Side-chain changes in a minibinder against a uracil-DNA glycosylase-like protein

An arginine on a surface loop is the most distinctive residue of this site, meeting aromatic rings and an aspartate from the starting binder. It belongs to the target, a uracil-DNA glycosylase-like domain-containing protein, whose sequence here may represent a single domain. The binder is a helical miniprotein of 63 residues. All structures and binding outcomes below are computed, and none is an experimental measurement.

Target sequence: MIETHAFGNFVPQDAKYLILGSFTAKQAAKENTAYDGSYDWFYATKRNQFWPILEAVYELELNNKLSKQKLFSDLGIAMADIILQCERKEDNNLDNNLVNFVYNIDEIAKILDKNQIEKIFFSSRFVEKKFKQIFKGIIDRYPNIQLITLPSPSPRFARMSKEQKIMKYKELLPKLN

Starting binder sequence: MSEDMKELLEDIKIMIEKSKDNPEIASEFYAIYMNPTYTYEQAQAKFFKVWDKYMDAKEAAAQ

Predicted complex (target, then binder):
Amino acid sequence: MIETHAFGNFVPQDAKYLILGSFTAKQAAKENTAYDGSYDWFYATKRNQFWPILEAVYELELNNKLSKQKLFSDLGIAMADIILQCERKEDNNLDNNLVNFVYNIDEIAKILDKNQIEKIFFSSRFVEKKFKQIFKGIIDRYPNIQLITLPSPSPRFARMSKEQKIMKYKELLPKLN
Amino acid sequence: MSEDMKELLEDIKIMIEKSKDNPEIASEFYAIYMNPTYTYEQAQAKFFKVWDKYMDAKEAAAQ
Repeated sequence: MIETHAFGNFVPQDAKYLILGSFTAKQAAKENTAYDGSYDWFYATKRNQFWPILEAVYELELNNKLSKQKLFSDLGIAMADIILQCERKEDNNLDNNLVNFVYNIDEIAKILDKNQIEKIFFSSRFVEKKFKQIFKGIIDRYPNIQLITLPSPSPRFARMSKEQKIMKYKELLPKLN
Repeated sequence: MSEDMKELLEDIKIMIEKSKDNPEIASEFYAIYMNPTYTYEQAQAKFFKVWDKYMDAKEAAAQ
């Protein structure tokens, strides 16, 4: 089954930073309740800690897509995922084996060409490793961009508490002015 | 053993302890932890499923 990315890229005016995640699909979001009248956005799954962490870091309520986009516009943060499309392979012992990734190379390159991106933040070590493996040509073109890995906002990353993630995100992410 | 697998096993070990009040769930985590035949991808996929089952049970008990 072919799965396509649920959201487009977000690029505020004069973006200086880029956060890269892995992939978000409507079918993969079955673990979350869809809400009428509001959009699911990046990391908007019920159990994901990303937005609660950012609420604590910036001391703001982030209740909907618009408030999240406003925060990122104020911070100069663009947001995209490295995977646009993938295929779910059936397996006797594995239900969620994703293969045949289509990567978001052209759009990410456009973001870097059109904006003075100073830092790229990876939302996990998985994203960092895939980016360095697949996007090597982009890395070579932009050697001055700082590459920073955030601890995964998934609660399945059990080695770091939510409080520890808040402290780390606050250290690494830009300040709100 | 790869560094990715070592890190995954640490997460699983933590979840075995956190799920002790639900012996069925804890035993499912333990089965992943103790199976030397899984690749990293297989162990991770199974870990995510049991983790979701743990959270479903925890949320149901809270209602």

That arginine is the target's R156, in a loop that includes P155, F157, A158 and R159. The binder's helix 1 lies against F157, A158 and R159 and reaches the target's K129. Its helix 3 meets P155 and R156, along with the target's loop residues K46, R47, L94 and D95. Each mutant is made from, and compared with, the best design so far, called the incumbent.

Mutant 1. What does D11H, in the binder's helix 1, do to the starting design? Result: Predicted affinity falls, and D11 stays. The aspartate rests against the target's F157, A158 and R159, hydrogen-bonds to the backbone of A158 and R159, and forms a salt bridge with R159. The histidine cannot be placed reliably, so its contacts are unknown. Giving up the charge pair is a plausible cost.

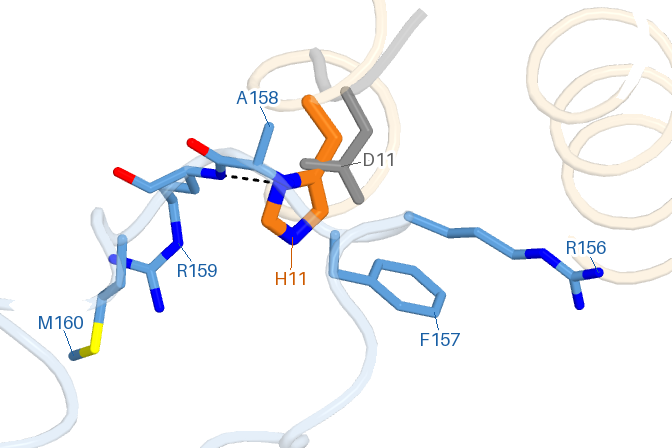
D11H is shown by the target's loop from R156 to M160, with the old side chain gray, the new one orange and target residues blue. Each close-up shows one of several predicted models, with close polar atoms joined by dashes; some don't hold up in repeat predictions, and the text doesn't count them.

Mutant 2. How does Q42I, which puts a branched hydrocarbon in place of an amide on helix 3, compare? Result: It is about level by the score, and the incumbent stands. The glutamine lies against the target's L94, whereas the isoleucine only grazes the target's D95. The added hydrophobic surface seems to find no useful partner.

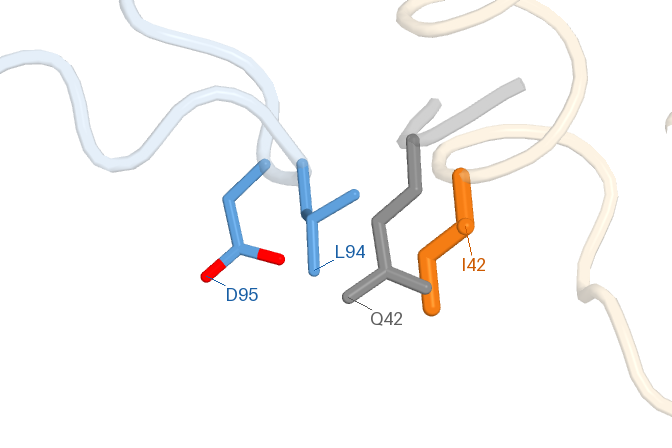
Q42I is shown with the target's L94 and D95.

Mutant 3. What follows when D4E lengthens an acidic side chain early in helix 1? Result: Predicted affinity holds steady, so D4 is retained. Both acids form a salt bridge with K129, on a target helix. Aspartate apparently has enough reach already.

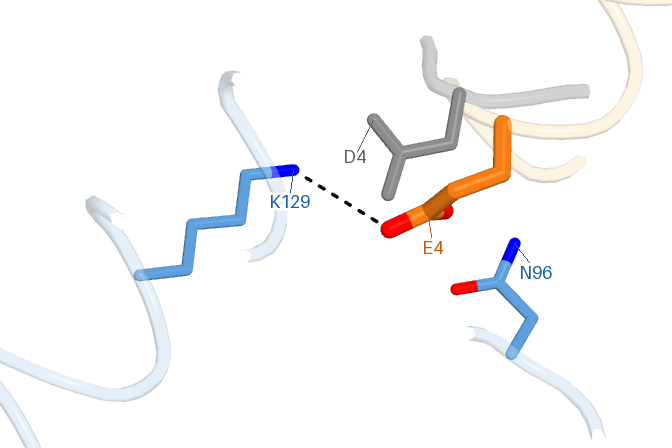
D4E appears near the target's N96 and K129.

Mutant 4. What is the effect of F47Y, which adds a hydroxyl to a ring on helix 3? Result: Predicted affinity rises sharply, and this mutant becomes the incumbent. Like the phenylalanine, the tyrosine leans on the target's R156, but it also hydrogen-bonds to that residue's backbone. Securing the loop's main chain without sacrificing ring packing probably explains the gain, which comes even though the binder's E59 loses its salt bridge with the target's K46.

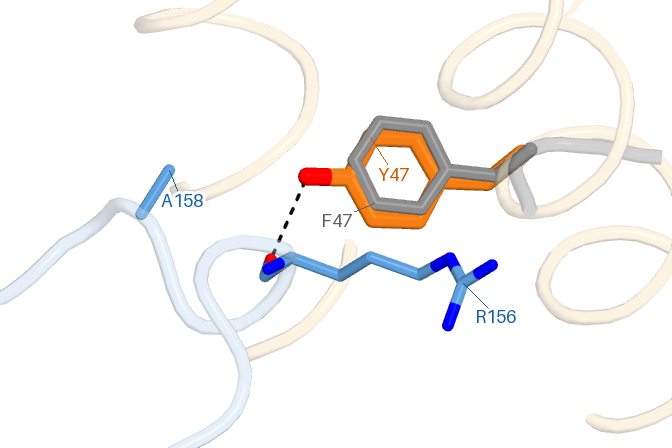
F47Y is drawn with the target's R156 and A158.

Mutant 5. How does the design respond to F48D, an acid in place of the neighboring ring? Result: There is little difference by the score, and F48 remains. The aspartate keeps the phenylalanine's contact with the target's R156 and adds a salt bridge to it, while the binder's D11 stops packing against the target's R159. These effects may offset each other, or the new ion pair may barely repay the cost of shedding water.

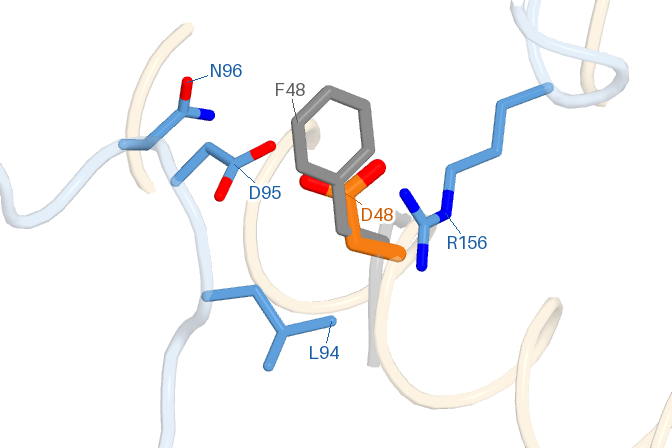
F48D is shown among the target's L94, D95, N96 and R156.

Mutant 6. What happens when E59K reverses a charge near the end of helix 3? Result: The mutant is far inferior by the score and is set aside. The glutamate forms a salt bridge with the target's R47, while the lysine makes no lasting contact with the target. The likely cause is the loss of that attraction, perhaps compounded by bringing a positive charge toward a basic loop.

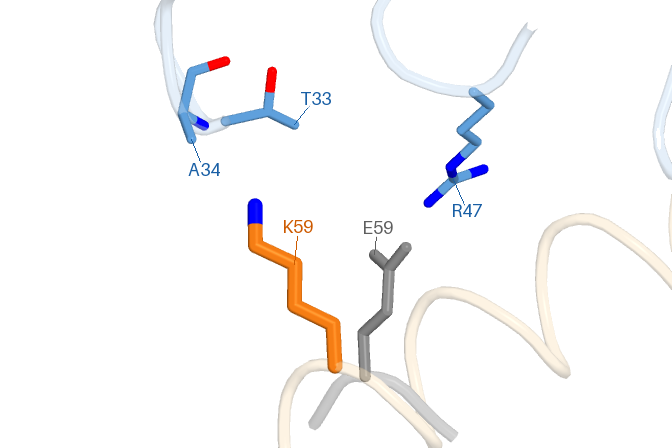
E59K appears with the target's T33, A34 and R47.

Mutant 7. Where does I14V, which shortens a helix 1 side chain by one carbon, rank? Result: It is superior by the score, so I14V joins F47Y in the incumbent. The isoleucine touches the target's A158 and R159, and the valine touches only A158. The binder's D11 also ceases to pack against A158. Lost contacts do not by themselves explain a gain, but a smaller side chain may let the loop, especially R159, settle more comfortably.

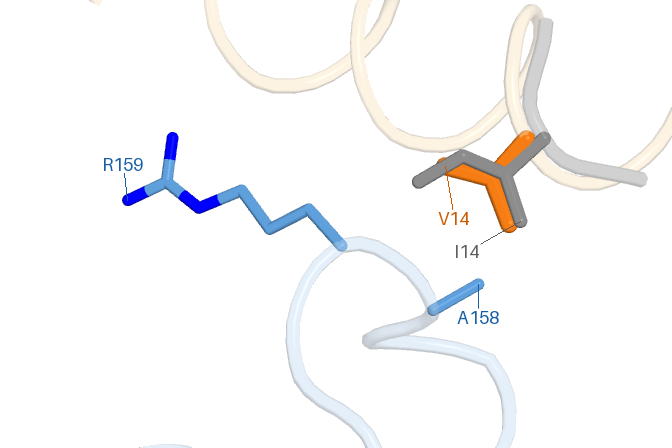
I14V is shown beside the target's A158 and R159.

Mutant 8. What does D11H do now that the binder carries I14V/F47Y? Result: Predicted affinity is essentially unchanged, and D11 is kept. In this setting both residues lie against the target's F157 and R159 and hydrogen-bond to the backbone of A158 and R159. Elsewhere, the binder's E7 loses its packing against R159. This incumbent's D11 has no salt bridge with R159 to give up, which may be why a change that is costly in mutant 1 is tolerated here.

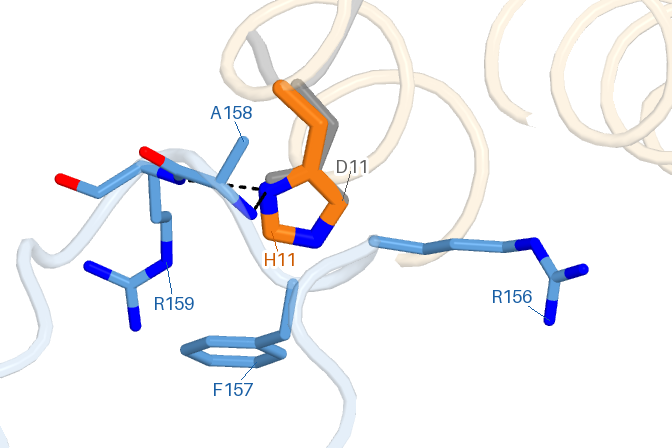
D11H is drawn with the target's R156, F157, A158 and R159.

Mutant 9. How does F48E, with a longer acid at this helix 3 position, fare? Result: It roughly ties with the incumbent by the score and is not adopted. The glutamate lies along the target's R156, as the phenylalanine does, without forming a salt bridge. An aromatic ring appears to be optional for this contact.

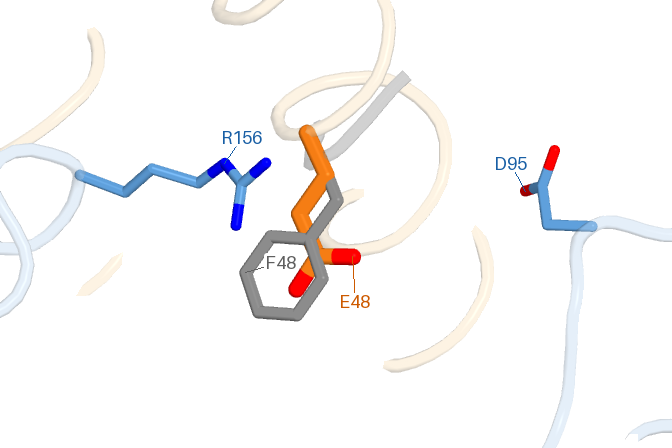
F48E is shown with the target's D95 and R156.

Mutant 10. What comes of E10W, which exchanges an acid on helix 1 for a large ring? Result: Predicted affinity hardly moves, leaving E10 in place. Glutamate and tryptophan each rest against the target's R159. An indole can stack on an arginine, but here it reaches no further partner and seems to offer no net advantage.

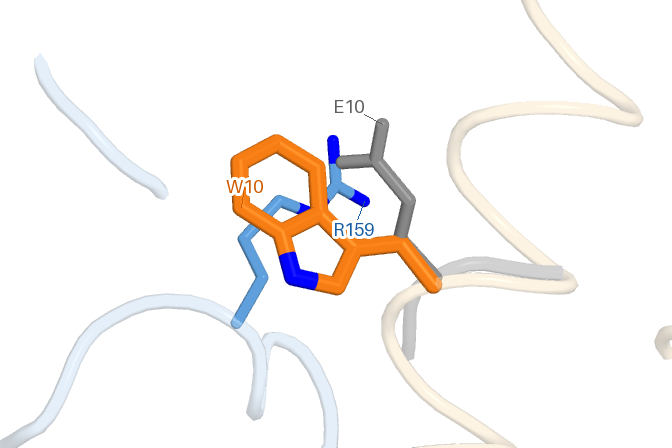
E10W appears next to the target's R159.

Mutant 11. What does F48L, an aliphatic replacement for the ring, do? Result: Predicted affinity falls, and the incumbent keeps F48. Both side chains contact the target's R156, so the contacts do not explain the drop. Leucine may suit an arginine less well than either an aromatic face or a polar group does.

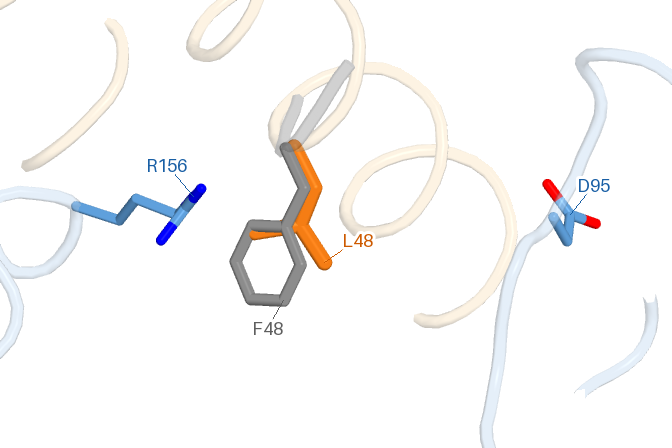
F48L is drawn beside the target's D95 and R156.

Mutant 12. How does K46D, a charge reversal on the binder's helix 3, affect the design? Result: The two designs are comparable by the score, and the binder retains K46. Neither the lysine nor the aspartate holds a steady contact with the target. The binder's D52 regains a salt bridge with the target's R47, present at the start but absent in the incumbent, with no evident net benefit.

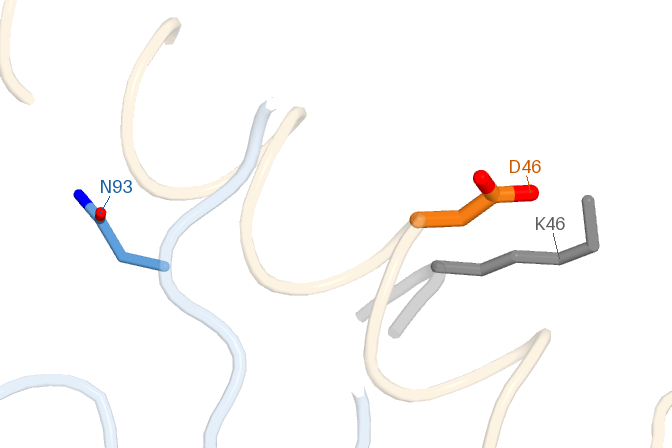
The binder's K46D is shown with the target's N93.

Mutant 13. Where does F48N, which introduces a small neutral amide, stand? Result: Predicted affinity stays about the same, so the change is not carried forward. The asparagine preserves the ring's contact with the target's R156. With aspartate and glutamate also tolerated, neither bulk nor negative charge seems necessary here, and reduced size alone is unlikely to account for the leucine outcome.

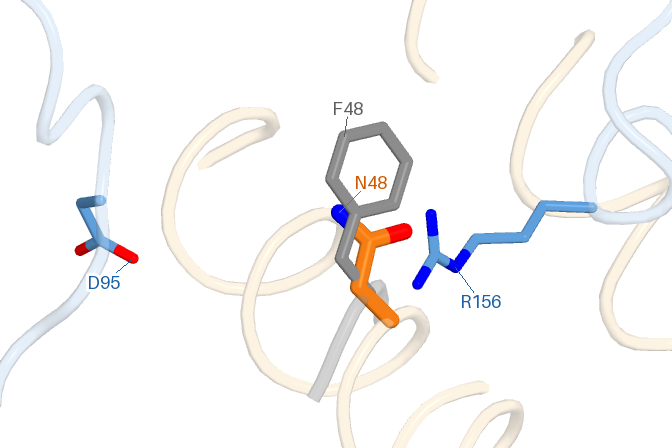
F48N appears with the target's D95 and R156.

Mutant 14. What is the outcome of W51F, a smaller aromatic on helix 3? Result: Predicted affinity rises, making I14V/F47Y/W51F the incumbent. The tryptophan touches the target's R47, P155 and R156. The phenylalanine keeps P155 and R156 but leaves R47, which now forms a salt bridge with the binder's D52. The smaller ring may fit the loop better and give R47 room. That same bridge brings no net gain in mutant 12, so it is probably not the whole explanation.

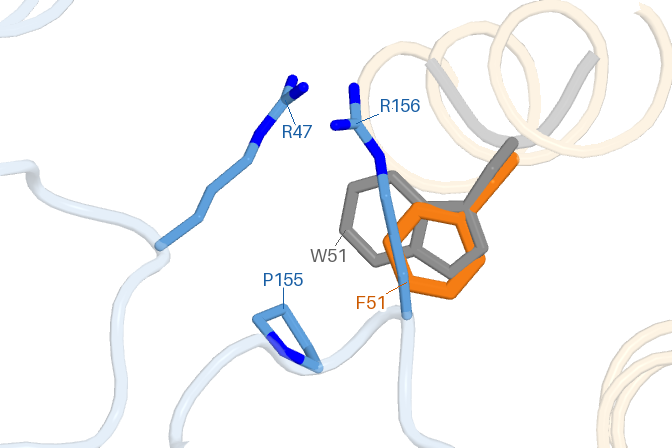
W51F is shown among the target's R47, P155 and R156.

Mutant 15. How does V14L, which adds a carbon and moves the branch point outward, compare? Result: Predicted affinity falls steeply, and V14 stays. The valine sits against the target's A158, whereas the leucine meets R159 instead. The binder's D11 recovers its packing against A158, which does not rescue the design. As with isoleucine, the longer side chain may crowd R159.

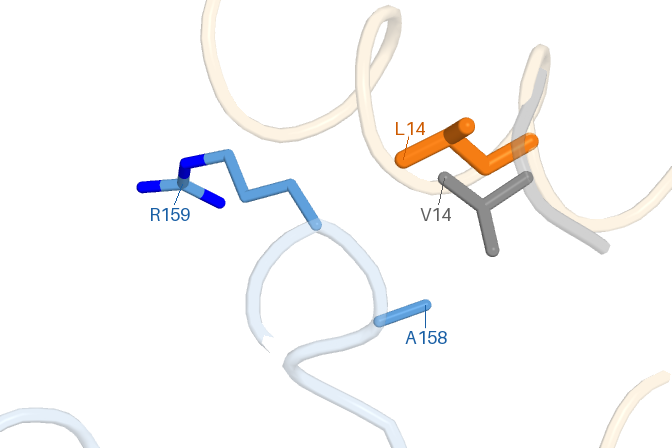
V14L is drawn with the target's A158 and R159.

Mutant 16. What happens when V14F places a ring at the same helix 1 position? Result: By the score this mutant is far inferior, and the incumbent is unchanged. The phenylalanine keeps the valine's contact with the target's A158 and extends to R159, while the binder's E7 loses both its packing and its salt bridge with that arginine. Isoleucine, leucine and phenylalanine all reach R159 and all rank below valine, suggesting that bulk here disturbs the arginine's placement.

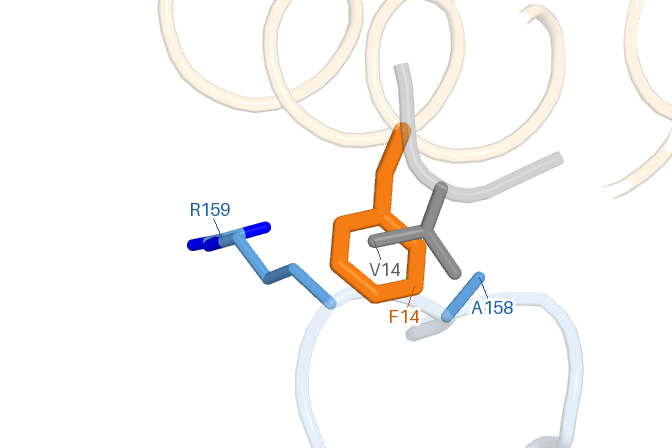
V14F appears beside the target's A158 and R159.

The best design overall is I14V/F47Y/W51F. It is far superior to the starting binder by the score, and its interface is predicted with confidence.

Final binder sequence: MSEDMKELLEDIKVMIEKSKDNPEIASEFYAIYMNPTYTYEQAQAKYFKVFDKYMDAKEAAAQ

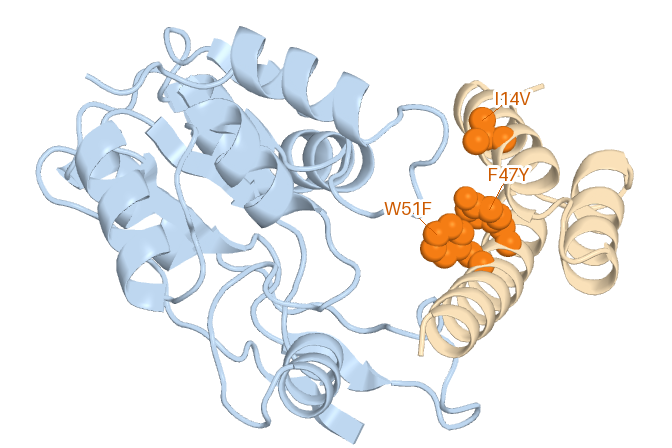
The whole final complex is shown with the target pale blue, the binder pale orange and the I14V/F47Y/W51F side chains as orange spheres.

The predictions favor a binder that fits closely around the target's loop from P155 to R159 and offers acids to the site's basic residues. On helix 3, they favor tyrosine at position 47, which both packs against the target's R156 and hydrogen-bonds to its backbone. At position 51, against P155 and R156, they prefer phenylalanine to tryptophan. In the final model, the binder's D52, D56 and E59 pair with the target's R47, M55 rests against it, and D52 also pairs with R156. Among these supporting residues only E59 is varied, and lysine there sharply lowers predicted affinity.

On helix 1, the predictions favor a compact valine at position 14, which sits with the binder's M15 against the target's A158. Aspartate is the safer choice at position 11, where it engages the loop backbone and R159, since histidine is neutral in one setting and unfavorable in another. The binder's E7 pairs with the target's R125 and R159, and either acid at position 4 reaches the target's K129.

Binder positions 10, 42 and 46 tolerate the single replacement tried at each, and position 48 accepts phenylalanine, aspartate, glutamate or asparagine. The predictions argue against leucine at position 48, a lysine at position 59, and hydrophobic side chains larger than valine at position 14.